Interviewer: The target is a Halobacterial output domain-containing protein from Haladaptatus, possibly just one domain of it: MTSGDQFEPSTKTVNSLAIVEAVANREGVPALQLQPPLYEAVDPDALDTLLTTERSVSQSPITIQFEYAGYRIIVDSDDEFRIE

The starting design is a 94-residue minibinder: SLLYARLRQITIDLLLGFAKAQAKNGGRNFPRSLTITFGIDDDDVFRANRDALIDVAKKYPDNVTFDDKNREITITAKDAKVAKEIAEEIEALR

Predicted starting complex, target first:
């Protein structure tokens, strides 16, 4: 929705933060108040590695689905995620 | 290849992270599941690893599906113990 930032997609936490912010927005709360924290649902470093790795490949052959804060999160390696 | 080795490592890390997250939340089965699908596009890498991936799927038939036609493996972990066991099986494929 709001593209928040990103001239430099160089830090792993930026992508994990985007998921937290999107869920917080749907919950109607500030991201800092969202419970549970993301690391209680998924390894955020592994997520960020996926989201920043293989940009030289037009499409990564990996997809991840997990549950976070009552939502199903679907992530692939082309910088997209969906919340269902 | 480097891509396959990278996808394997990401998969292992996600499974171990899931196991840690479930263990920390103490038997409430939260997070409830983690599903990972990855494919192998390189013919040589696929042929070299196909039978080992089929063996993992046979060992964990309720959690691991190997799609020979699409050259994909799908792993669904629903508890910490199985997630750790599958992560160890994938690590052993090296």
């Amino acid at each position: 929705m709001t593209s928040g930032d990103q001239f430099e997609p160089s830090t792993k936490t930026v992508n994990s933060l985007a998921i937290v912010e999107a869920v917080a927005n749907r919950e109607g709360v500030p991201a800092l108040q969202l419970q549970p924290p993301l690391y209680e649902a998924v390894d955020p470093d592994a997520l960020d590695t996926l989201l920043t790795t293989e940009r030289s490949v037009s499409q990564s052959p990996i997809t991840i689905q997990f549950e976070y804060a009552g939502y199903r999160i679907i992530v692939d390696s082309d910088d997209e995620f969906r919340i269902e | 290849s480097l891509l396959y080795a990278r996808l394997r490592q990401i998969t292992i890390d996600l499974l171990l992270g899931f196991a840690k997250a479930q263990a920390k939340n103490g038997g409430r089965n939260f997070p409830r599941s983690l599903t990972i699908t990855f494919g192998i596009d390189d013919d040589d890498v696929f042929r070299a690893n196909r039978d080992a991936l089929i063996d993992v799927a046979k060992k964990y038939p309720d959690n691991v599906t190997f799609d020979d036609k699409n050259r994909e493996i799908t792993i669904t972990a629903k508890d910490a113990k199985v997630a750790k066991e599958i992560a160890e099986e994938i690590e052993a494929l090296r």

Where do they meet?

Designer: The binder's first helix lies against target residues including Ala46, Thr49, Leu50 and Thr53, while its first strand pairs with the target's backbone at Thr63 and Gln65. All structures and binding effects here come from computation rather than measurement.

Interviewer: Each variant changes the binder and is compared with the parent sequence, the best design so far. Take leucine in place of Asp13, a helix residue grazing the target's Asp43 and Ala46. True or false: predicted binding weakens.

Designer: False; it is roughly equal, so the parent stays. Leucine grazes the same residues, suggesting that the charge matters little at this edge.

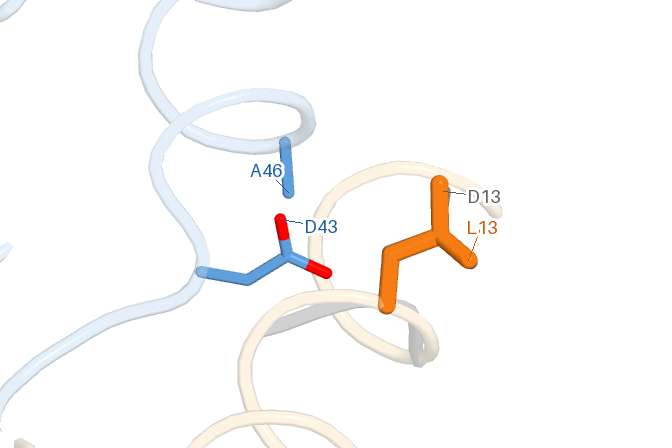
Leucine (orange) in place of Asp13 (gray), with the target's Asp43 and Ala46 (blue). The close-ups each come from a single predicted structure, whose polar contacts are dashed; some don't hold up in repeat predictions, and the text doesn't count them.

Interviewer: With alanine in place of Arg6, a helix residue that hydrogen-bonds to and rests on the target's Thr53, is predicted binding tighter or looser?

Designer: Neither, and the parent stays. Alanine makes no steady target contact, so that hydrogen bond seems dispensable, perhaps because water serves as well.

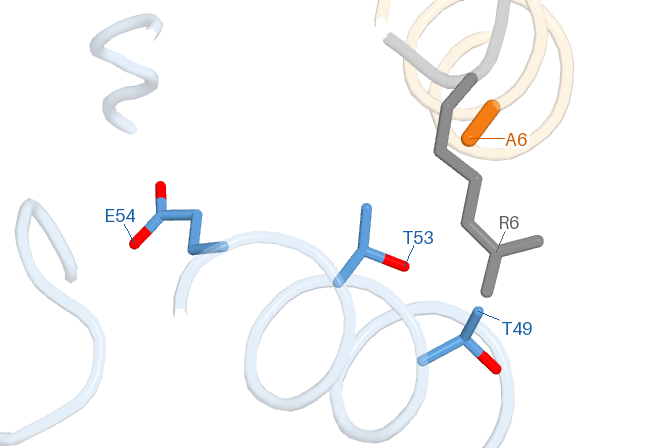
Alanine in place of Arg6, with the target's Thr49, Thr53 and Glu54.

Interviewer: Leu34, in the strand, brushes the target's Ile64, Gln65 and Phe66. Is the binder predicted to be worse with serine there?

Designer: Yes, so we keep leucine. The binder docks differently, with serine grazing the target's Ala41 and Val42. Leucine's hydrophobic bulk may help position the strand.

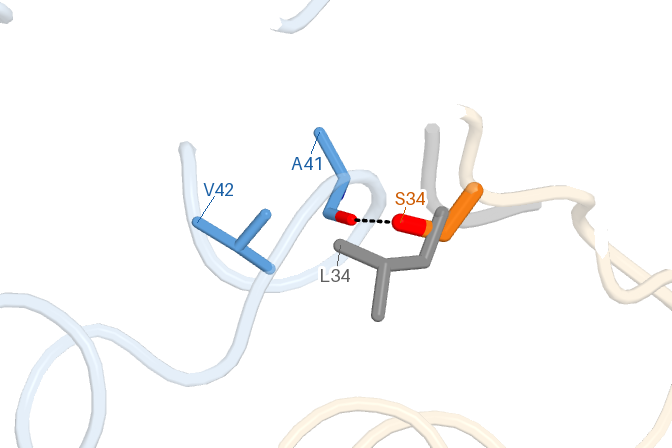
Serine in place of Leu34, with the target's Ala41 and Val42.

Interviewer: Now glutamate in place of Asp13, again beside the target's Asp43 and Ala46. True or false: predicted binding weakens.

Designer: False; it is about equal, and aspartate stays. The longer acid makes the same glancing contacts, as fits a tolerant edge position.

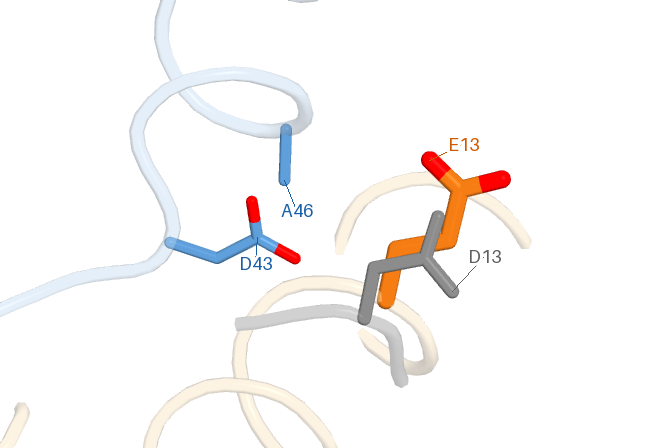
Glutamate in place of Asp13, with the target's Asp43 and Ala46.

Interviewer: Ile36, in the strand, leans on the target's Ile62. Does proline in its place tighten or loosen predicted binding?

Designer: It loosens it greatly, and we keep isoleucine. No reliable binding arrangement emerges. Proline lacks a backbone amide hydrogen and restricts the chain, so it probably disrupts the strand.

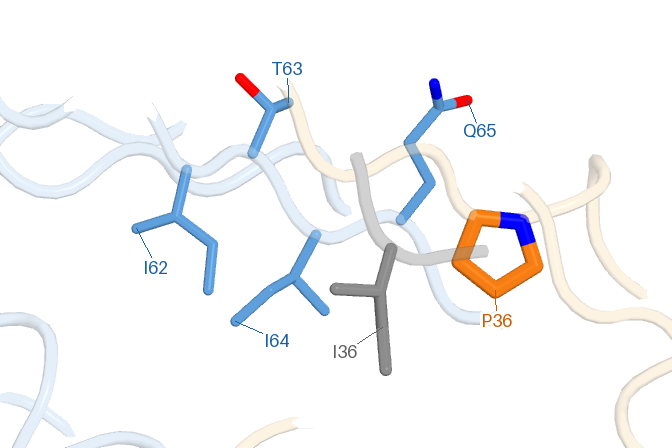
Proline in place of Ile36, laid onto the parent's pose, with the target's Ile62, Thr63, Ile64 and Gln65.

Interviewer: And is alanine in place of Ile36, that same neighbor of the target's Ile62, predicted to be worse?

Designer: No, about the same, so the parent stays. Alanine only skims the target's Thr63 and Ile64, suggesting that isoleucine's contact with Ile62 is not essential.

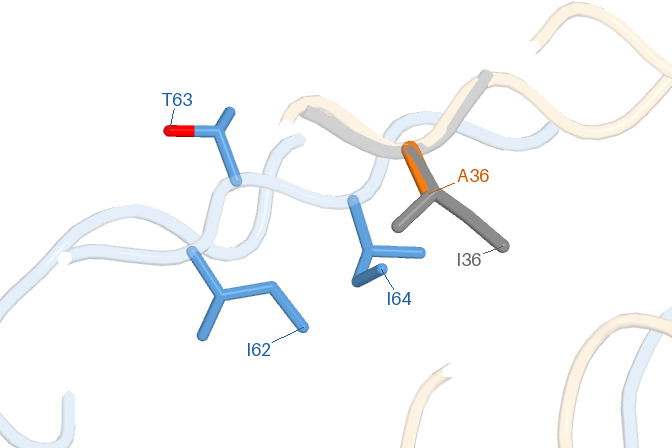
Alanine in place of Ile36, with the target's Ile62, Thr63 and Ile64.

Interviewer: True or false: asparagine in place of Ile36, next to the target's Ile62, lowers predicted affinity.

Designer: True, by a wide margin, and it is dropped. No dependable pose appears. Since alanine is tolerated, the likely trouble is a polar amide in hydrophobic surroundings rather than lost bulk.

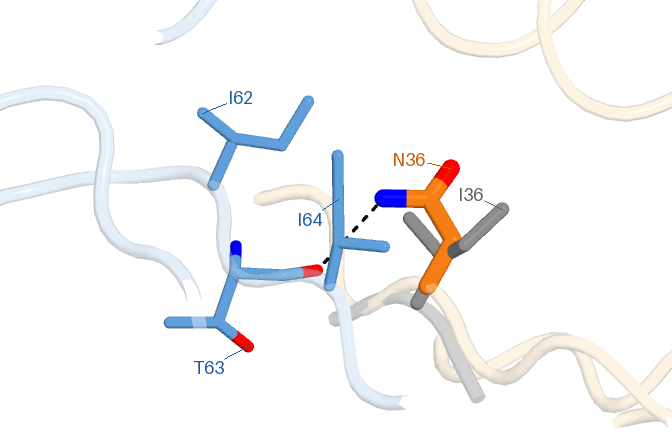
Asparagine in place of Ile36, with the target's Ile62, Thr63 and Ile64.

Interviewer: Gln22, in the helix, has no steady target contact. Is predicted binding tighter or looser with glutamate in its place?

Designer: Tighter, and this becomes the parent sequence. Glutamate makes no steady contact either. Elsewhere, the binder's Arg32 gains a hydrogen bond to the backbone of the target's Glu40, and the backbone of the binder's Ser33 bonds to the target's Glu67, while contacts with the target's Pro36 and Pro61 disappear. The effect seems indirect, and the contacts don't reveal its cause.

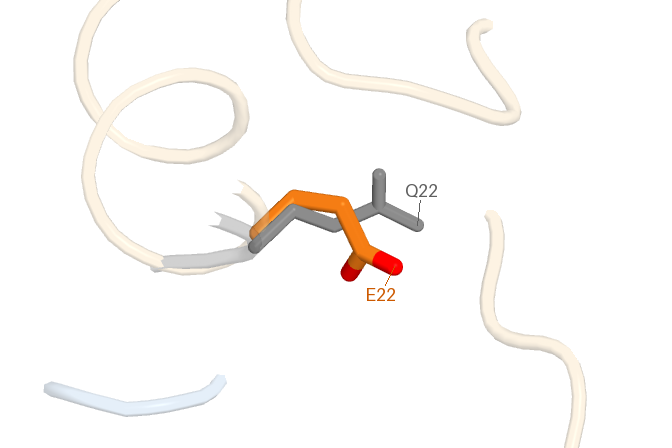
Glutamate in place of Gln22, with no target residue close enough to draw.

Interviewer: Ile10, in the helix, sits against the target's Thr49 and Leu50. Is alanine there predicted to bind worse?

Designer: No, better, and it joins Glu22 in the parent sequence. Alanine keeps both contacts. The binder's Leu14, Ala21 and Asp41 gain contacts with the target's Leu47, Ala41 and Ser58, respectively, though its Ile36 leaves the target's Ile62. A smaller side chain may let the helix settle closer.

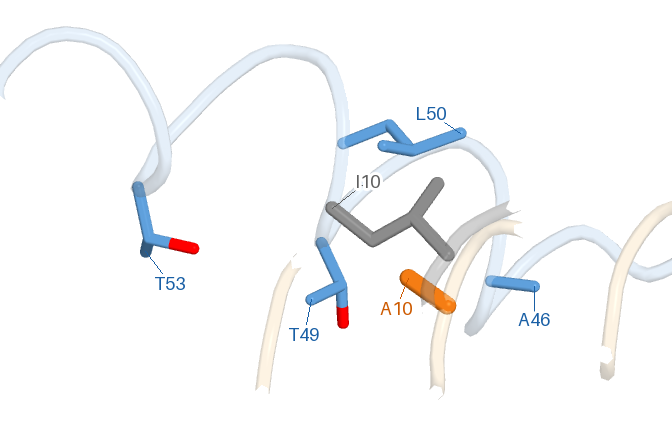
Alanine in place of Ile10, with the target's Ala46, Thr49, Leu50 and Thr53.

Interviewer: Consider threonine in place of Leu34, which lightly touches the target's Ile64, Gln65 and Phe66. True or false: predicted binding weakens.

Designer: True, greatly, so leucine stays. The binder shifts, threonine just reaches the target's Ala41, and the binder's Asp41 loses hold of the target's Ser58 and Gln59. As with serine, a small polar side chain seems unable to keep the strand seated.

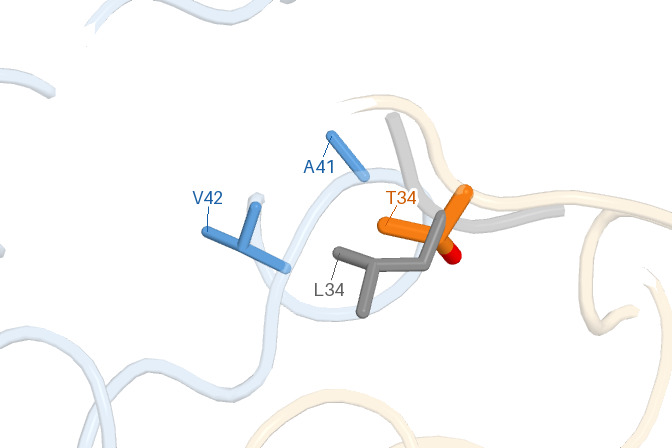
Threonine in place of Leu34, with the target's Ala41 and Val42.

Interviewer: Thr35 forms a backbone hydrogen bond with the target's Gln65. Does isoleucine in its place tighten or loosen predicted binding?

Designer: Neither, so threonine stays. Isoleucine keeps the bond and adds packing against Gln65. Both side chains suit a strand, and the backbone pairing is probably what counts.

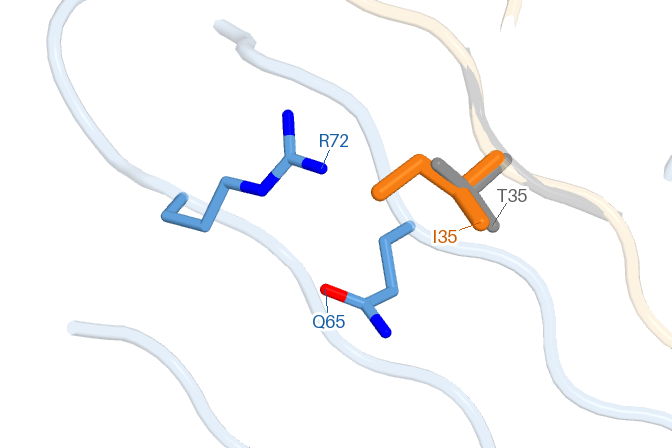
Isoleucine in place of Thr35, with the target's Gln65 and Arg72.

Interviewer: Ile36 now only grazes the target's Thr63. Is tryptophan in its place predicted to be worse?

Designer: Yes, far worse, and it is dropped. Tryptophan presses on the target's Ile62 and makes a backbone bond with Thr63, but the binder shifts. Its Ser33 and Thr35 lose their hydrogen bonds to the target's Glu67, Arg72 and Gln65. The large ring probably forces the strand out of position, at a cost that new packing cannot repay.

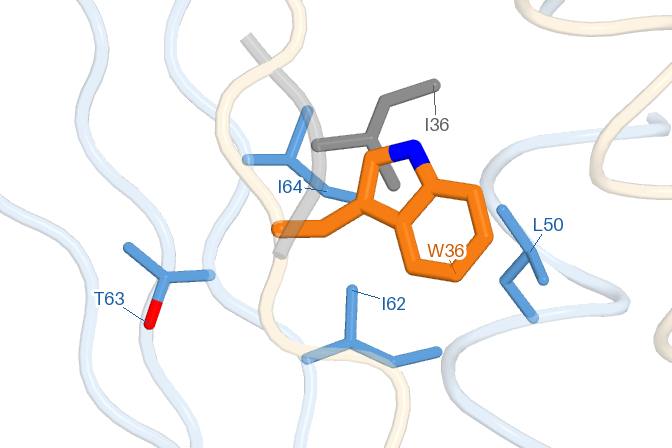
Tryptophan in place of Ile36, with the target's Leu50, Ile62, Thr63 and Ile64.

Interviewer: True or false: valine in place of Ile36, with its light touch on the target's Thr63, weakens predicted binding.

Designer: True, so isoleucine stays. Valine grazes Thr63 too, while the binder's Leu7 gains the target's Ile62 and its Asp41 loses packing on the target's Gln59. These contacts don't explain the decline. Smaller size is no simple answer, since alanine is tolerated, albeit in an earlier parent.

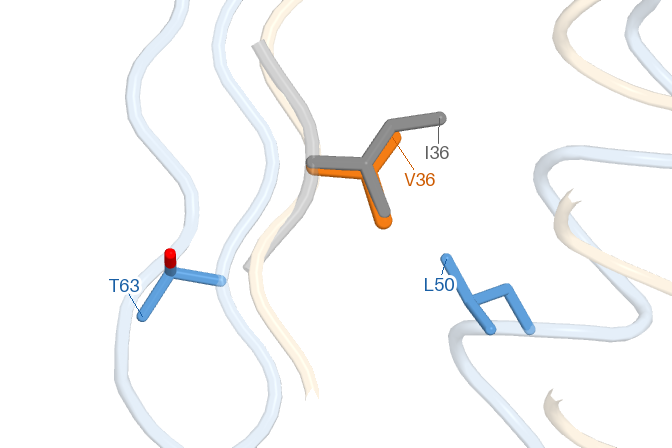
Valine in place of Ile36, with the target's Leu50 and Thr63.

Interviewer: Phe30, in a loop, now has no steady target contact. Is predicted binding tighter or looser with arginine in its place?

Designer: Neither, and the parent stays. Arginine merely brushes the target's Gly70, so this position seems peripheral.

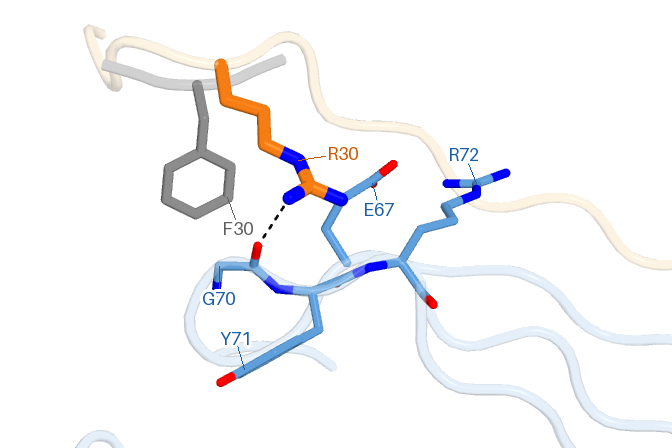
Arginine in place of Phe30, with the target's Glu67, Gly70, Tyr71 and Arg72.

Interviewer: Leu14, in the helix, nestles against the target's Val42, Ala46, Leu47 and Ile64. Is alanine there predicted to bind worse?

Designer: Yes, and we keep leucine. Alanine only skims the target's Ala46 and Leu50. It probably leaves unfilled the hydrophobic patch between the target's helix and strand.

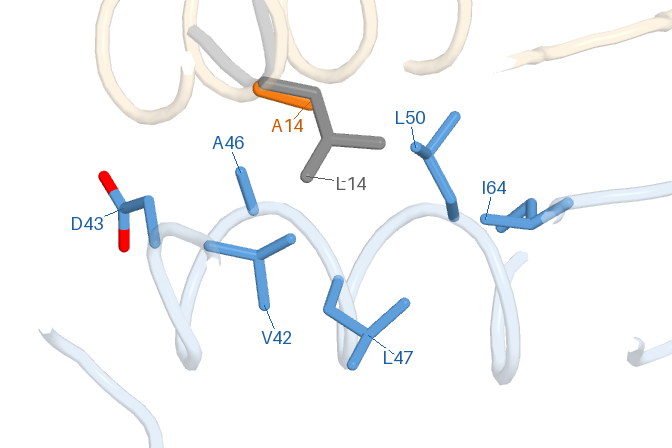
Alanine in place of Leu14, with the target's Val42, Ala46, Leu47, Leu50 and Ile64.

Interviewer: Leu3, near the start of the helix, now rests on the target's Val57. True or false: tyrosine in its place weakens predicted binding.

Designer: False; it binds more tightly in the prediction and becomes the parent sequence. Tyrosine lies against the target's Thr53, Arg55 and Gln59, and the binder's Leu7 gains the target's Ile62. A broad ring with a polar tip plausibly suits this polar loop.

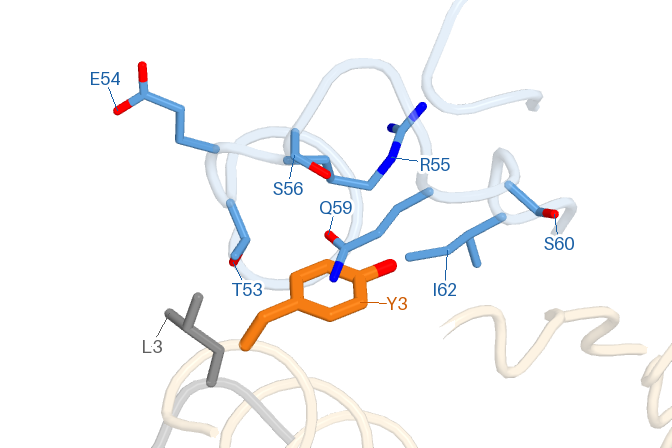
Tyrosine in place of Leu3, with target residues including Thr53, Arg55, Gln59 and Ile62.

Interviewer: Does arginine in place of Leu7, the helix residue against the target's Ile62, tighten or loosen predicted binding?

Designer: It loosens it, so leucine stays. Arginine contacts the target's Leu50 and Ile62 and hydrogen-bonds to the backbone of Ser60, but the binder's Tyr3 loses the target's Thr53 and Arg55. The long, charged side chain may displace the tyrosine and suit its hydrophobic neighbors poorly.

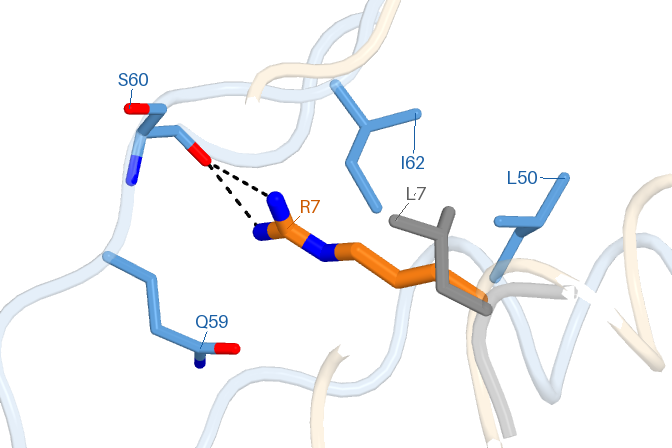
Arginine in place of Leu7, with the target's Leu50, Gln59, Ser60 and Ile62.

Interviewer: Which design comes out best overall?

Designer: The one carrying Tyr3, Ala10 and Glu22. It has a confidently modelled interface and is predicted to bind far better than the starting design: SLYYARLRQATIDLLLGFAKAEAKNGGRNFPRSLTITFGIDDDDVFRANRDALIDVAKKYPDNVTFDDKNREITITAKDAKVAKEIAEEIEALR

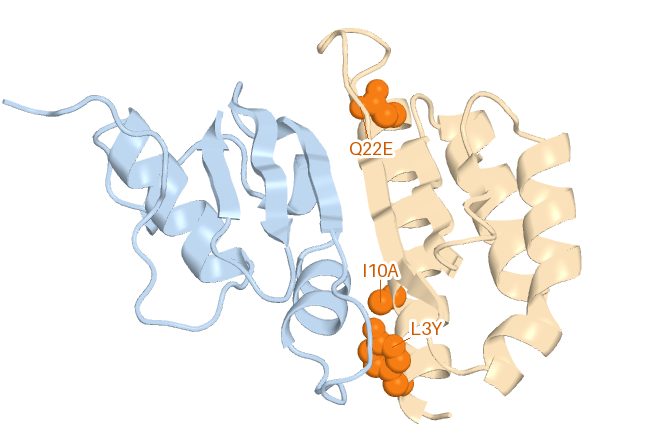
The final complex, with the target pale blue, the binder pale orange and the changed side chains as orange spheres.

Interviewer: What does this target want from a binder?

Designer: Along the binder's helix, the predictions favor tyrosine at position 3 against the target's loop, leucine at 7 against its Ile62, a small alanine at 10 over its Thr49 and Leu50, and a bulky hydrophobic leucine at 14 against its Ala46, Leu47 and Leu50. Glutamate at 22 helps without steady contact.

They also favor backbone pairing of binder positions 35 and 37 with the target's Gln65 and Thr63, flanked by hydrogen bonds from the binder's Ser33 to the target's Glu67 and Arg72, and from its Asp41 to the target's Ser60. Binder positions 6, 13, 30 and 35 tolerate the side chains tried.

Keep leucine at 34 and isoleucine at 36, however light their contacts look. The predictions argue against small polar residues at 34, against proline, asparagine, tryptophan or valine at 36, and against alanine at 14 or arginine at 7.